Researcher: The target is a bacterial DUF1810 domain-containing protein: MQDDPHELKRFLAAQMPVFDTAVKELRAGRKESHWMWFVFPQLRCLGRSATAERYGIASLEEARAYLAHPVLGKRLEFATETVLSVDPPSLHTLFGSPDDLKFHSSMSLFDAADGSAHSVFRAALGRWFGGRSDEGTARLLGL

The starting design is a 66-residue minibinder: MTLKEFEEKLEAYAEKGDVESAKKLIKEYMKQVKDPEDREFAISFSRNLAKFFPGIVDFEDILKEF

Where do they meet?

Modeller: The binder's first helix faces target Ala50, Arg54 and Tyr55. Its third helix runs from target Ser49, Thr51 and Lys102, past Trp37, Phe38 and His34, to Met16, Pro17 and Val18. All structures and outcomes here are computed predictions, untested by experiment.

Researcher: Take the best binder so far as the reference. Could L3Y with K4E weaken the interaction?

Modeller: Yes, it is predicted to weaken it greatly. Binder Leu3 rests against target Ala50 and Arg54, and binder Lys4 against that arginine too. The mutant has no reliable placement, and neither replacement can be blamed separately.

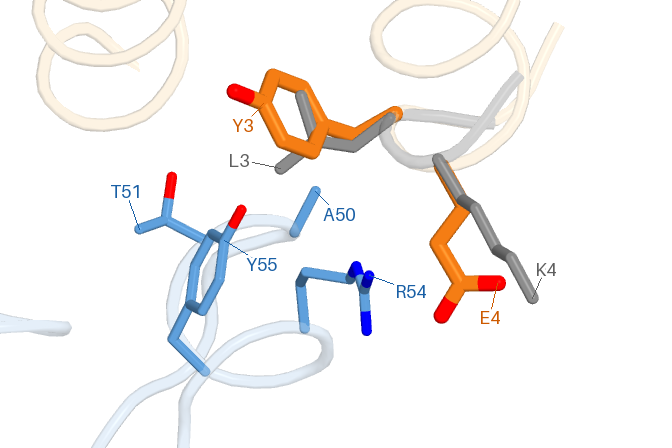
L3Y and K4E near target Ala50 and Arg54, with old side chains gray, new ones orange and target residues blue. The close-ups each come from a single predicted structure, whose polar contacts are dashed; the text counts only contacts that most of the models share.

Researcher: Does the E37G mutant show enhanced affinity?

Modeller: No, predicted affinity is sharply diminished. Binder Glu37 hydrogen-bonds to target Trp37 and Ser49 and forms a salt bridge with Lys102. Glycine removes that side chain and may loosen the third helix, plausibly explaining why no convincing complex emerges.

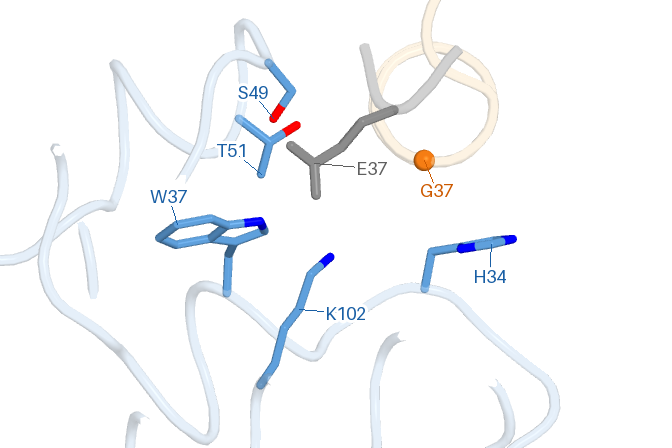
E37G near target Trp37, Ser49 and Lys102.

Researcher: Any binding penalty from F41Y?

Modeller: Yes, a predicted penalty. Binder Phe41 nestles among target Phe38, Thr51 and Tyr55, whereas the mutant's placement is uncertain. The added hydroxyl may be costly to bury there.

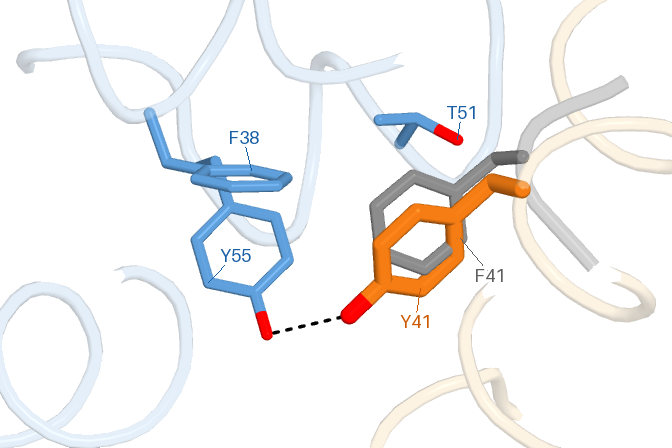
F41Y beside target Phe38, Thr51 and Tyr55.

Researcher: Does F52W undermine what the reference does well?

Modeller: Yes, it undermines modelled binding. Either ring, on the third helix, lies against target Met16 and Pro17, so the contacts don't explain the loss. Tryptophan may be too bulky.

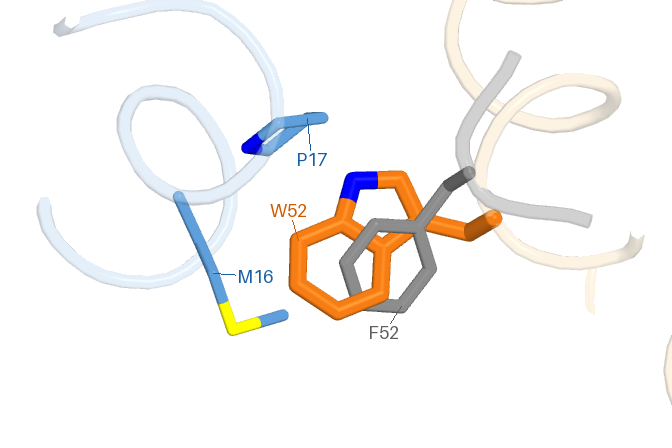
F52W beside target Met16 and Pro17.

Researcher: Could E11F weaken the interaction?

Modeller: Unlikely; it is expected to strengthen it. Glu11, on the binder's first helix, has no lasting target contact, while phenylalanine reaches target Met16, probably adding hydrophobic packing. This mutant becomes the reference.

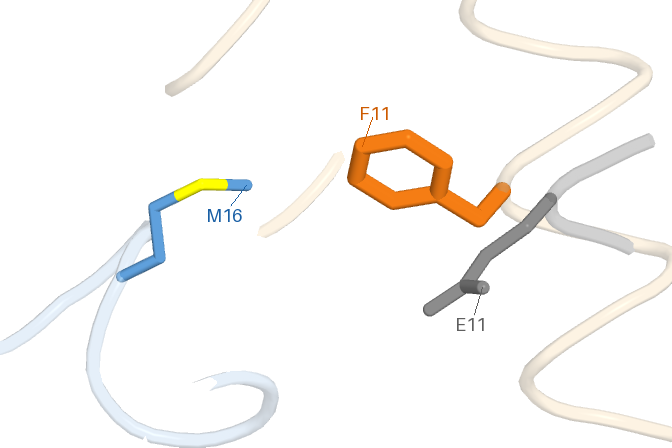
E11F beside target Met16.

Researcher: Does F52Y enhance affinity over that reference?

Modeller: No, predicted affinity is comparable, so the reference stands. Tyrosine keeps the contacts with target Met16 and Pro17, suggesting this patch has room for a hydroxyl.

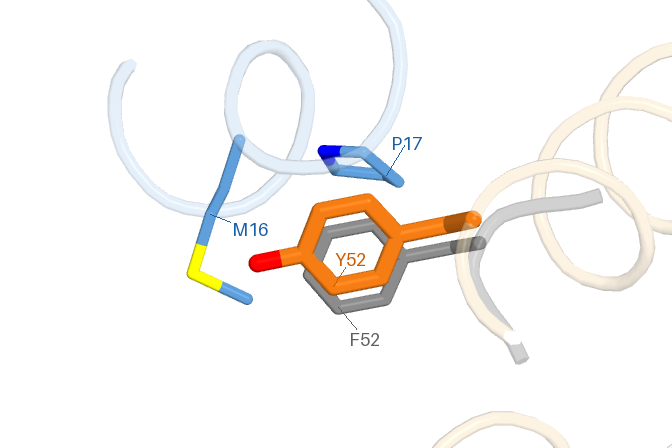
F52Y beside target Met16 and Pro17.

Researcher: Any penalty from S44A?

Modeller: None is predicted, and no bonus either. Both side chains meet target His34 from the third helix. Binder Phe41 gains target Trp37 and binder Asn48 hydrogen-bonds to the target's His34 backbone, but binder Leu3 loses target Ala50. These shifts may cancel, and the replacement is not kept.

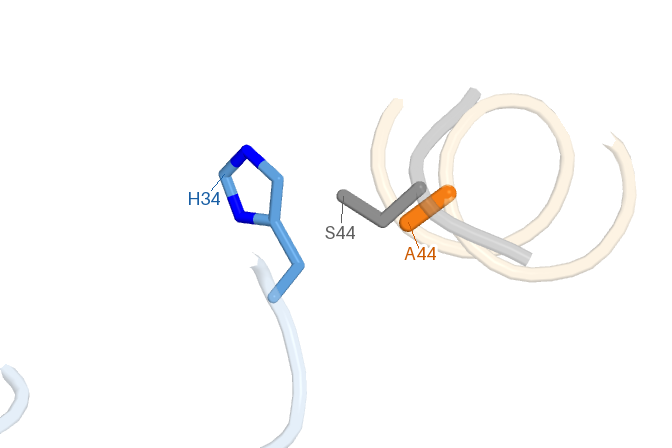
S44A beside target His34.

Researcher: Does E7R with F52Y undermine the reference?

Modeller: Yes, predicted binding suffers severely. Glu7, on the binder's first helix, forms a salt bridge with target Arg54 and a hydrogen bond with Tyr55; the mutant cannot be placed reliably. Since F52Y alone is neutral, the likely cause is the new arginine facing another positive charge.

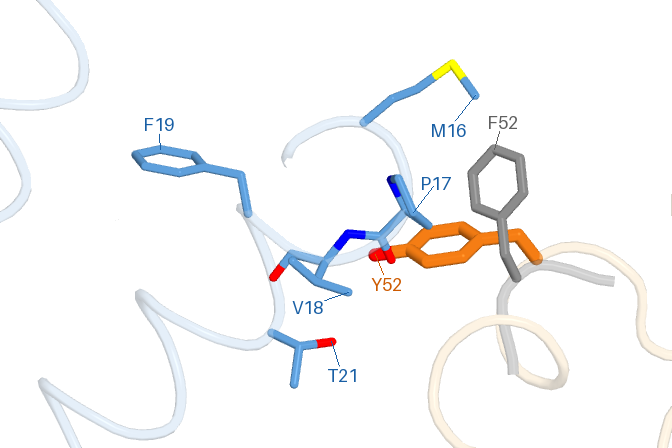
F52Y, with the mutant laid onto the earlier design's pose, near target Met16, Pro17 and Val18.

Researcher: Could D38N with F52M weaken the interaction?

Modeller: Yes, a large loss is predicted, with no dependable bound arrangement. Asp38, on the binder's third helix, hydrogen-bonds to the backbone of target Ala50 and Thr51 and to the threonine's side chain. Neutral asparagine may serve that network poorly, but losing the ring at binder position 52 could also matter.

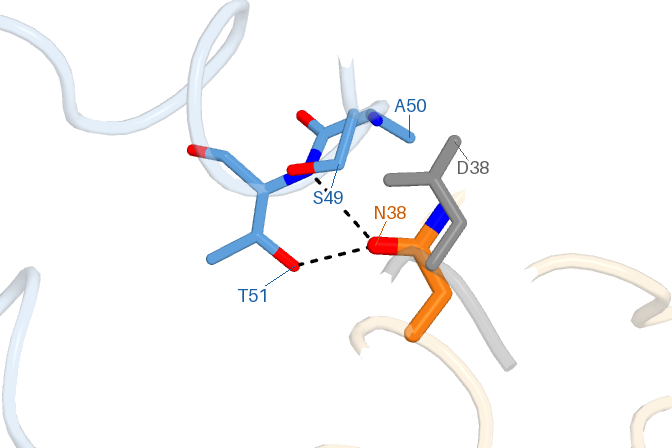
D38N near target Ser49, Ala50 and Thr51.

Researcher: Does the E7D mutant show enhanced affinity?

Modeller: Yes, enhanced in the prediction, and it becomes the reference. Aspartate keeps the bonds to target Arg54 and Tyr55. Binder Glu8 now also pairs with that arginine, and binder Phe41 meets target Trp37. The shorter acid may let the helix settle closer.

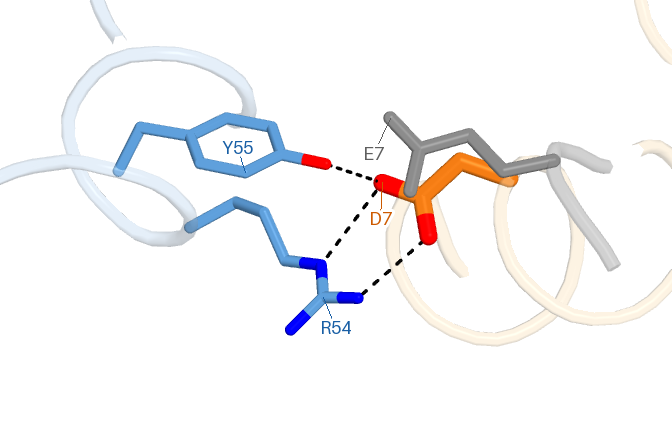
E7D beside target Arg54 and Tyr55.

Researcher: Any binding penalty from A12E?

Modeller: None is expected, nor any bonus, so alanine stays. Neither residue at this first-helix position engages the target steadily. Binder Phe41 loses target Trp37 at no apparent cost.

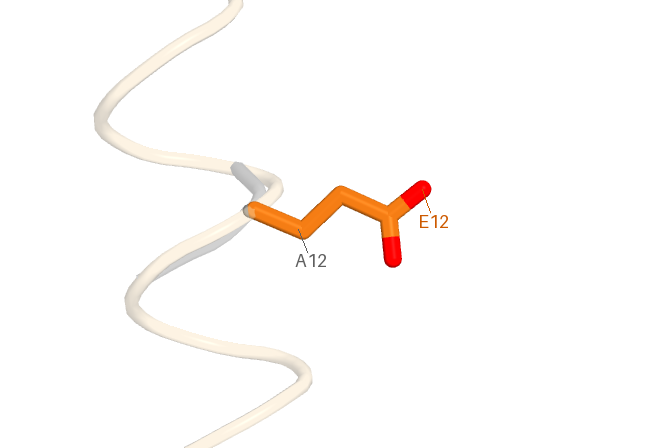
A12E, with no target residue close enough to draw.

Researcher: Does K9R undermine the reference?

Modeller: No, it keeps pace in modelled binding but is not adopted. It preserves the charge at a first-helix position lacking steady target contact. Again binder Phe41 slips from target Trp37.

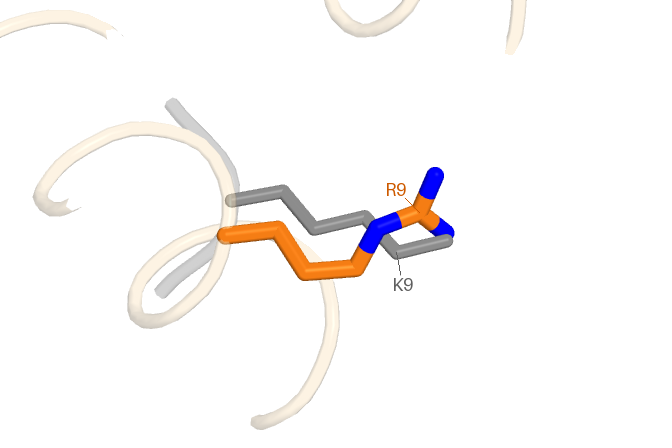
K9R, with no target residue close enough to draw.

Researcher: Could E40L with A42G weaken the interaction?

Modeller: Unlikely; the pair is predicted to strengthen it, and both carry forward. On the binder's third helix, Glu40 touches only target His34, while Leu40 also covers target Trp37, plausibly suiting those rings better. Binder position 42 makes no steady contact either way, and binder Phe45 gains target Ala14. Neither replacement can take sole credit.

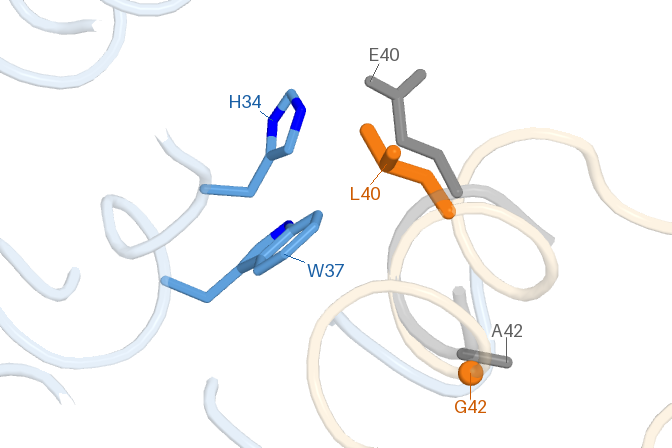
E40L and A42G, with target His34 and Trp37.

Researcher: Do S44A, F52Y and F59L together enhance affinity?

Modeller: Yes, computed affinity is enhanced, and all three are kept. Binder Ala44 sits against target His34, which serine only grazes in the reference, and binder Tyr52 retains target Met16 and Pro17. Position 59, on the binder's fourth helix, has no steady target contact before or after. The first two replacements are individually neutral in an earlier reference, so the gain could reflect F59L, the combination or the changed background.

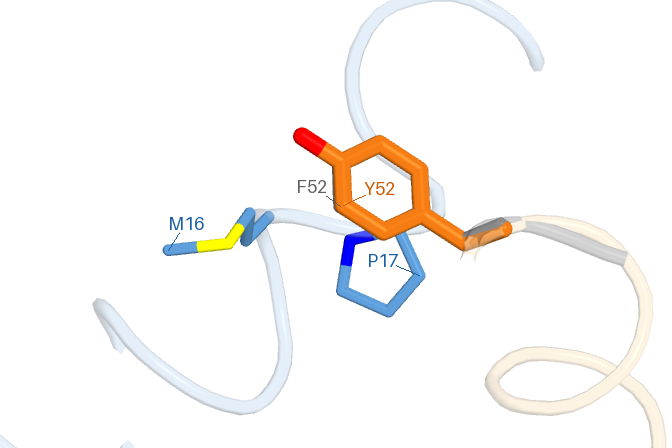
F52Y beside target Met16 and Pro17.

Researcher: Any penalty from F11M with V57A?

Modeller: None; it's a predicted bonus, giving a new reference. Binder Phe11 touches target Ala13 and Met16, and methionine keeps only Ala13, while binder Leu49 gains target Pro17. Position 57, on the binder's fourth helix, stays off the interface. Repacking may help, but the contacts don't clearly explain the gain.

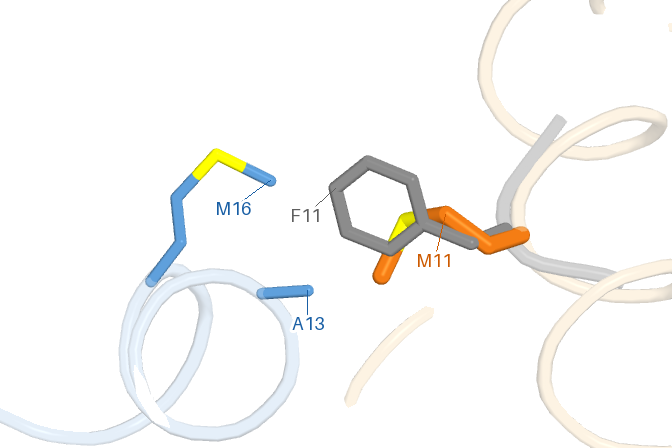
F11M near target Ala13 and Met16.

Researcher: Does E37N with L49Q undermine the reference?

Modeller: Yes, it greatly undermines predicted binding, and neither is kept. Binder Asn37 merely brushes target Ser49 and Thr51, losing glutamate's hydrogen bonds and its bridge to target Lys102. Binder Gln49 scarcely reaches target Pro17, where leucine packs. Both ends of the third helix seem to lose their grip, though the effects cannot be separated.

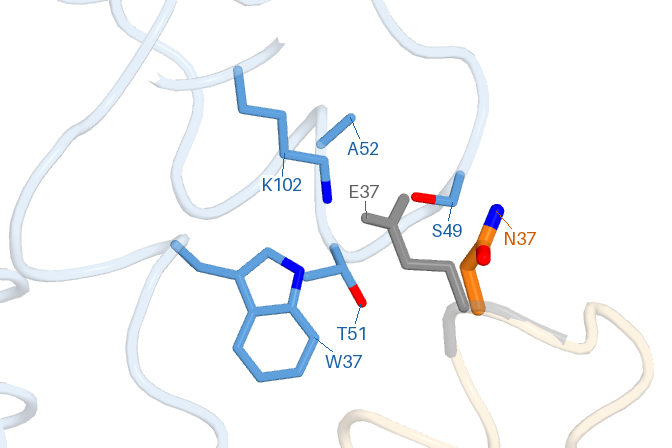
E37N near target Trp37, Ser49, Thr51 and Lys102.

Researcher: Which design is best overall?

Modeller: The one carrying E7D, E11M, E40L, A42G, S44A, F52Y, V57A and F59L, predicted to bind far better than the start: MTLKEFDEKLMAYAEKGDVESAKKLIKEYMKQVKDPEDRLFGIAFSRNLAKYFPGIADLEDILKEF

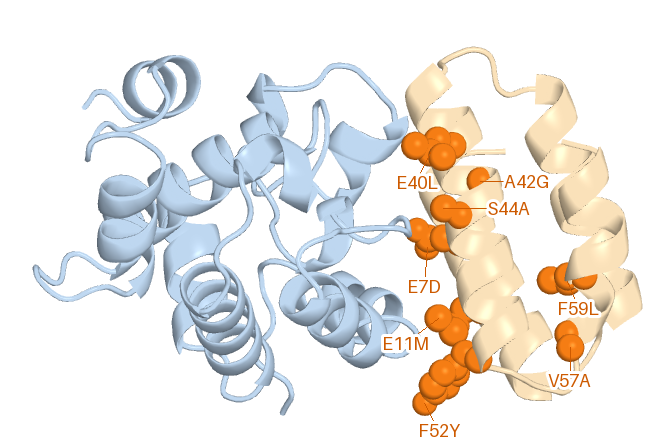
The final complex, with the target pale blue, the binder pale orange and side chains that differ from the start as orange spheres.

Researcher: What does this target want from a binder?

Modeller: The predictions favor acidic anchors on the binder: Asp7, supported by Glu8, facing target Arg54; Glu37 reaching target Trp37, Ser49 and Lys102; and probably Asp38 against the backbone of target Ala50 and Thr51.

They also favor nonpolar packing: phenylalanine at binder position 41, methionine or phenylalanine at 11, and phenylalanine or tyrosine at 52. Binder Leu3, Leu40, Ala44 and Leu49 fit this pattern, though any advantage is seen only in combined replacements.

They argue against a positive charge at binder position 7, removing the acid at 37, a hydroxyl on the ring at 41 and tryptophan at 52.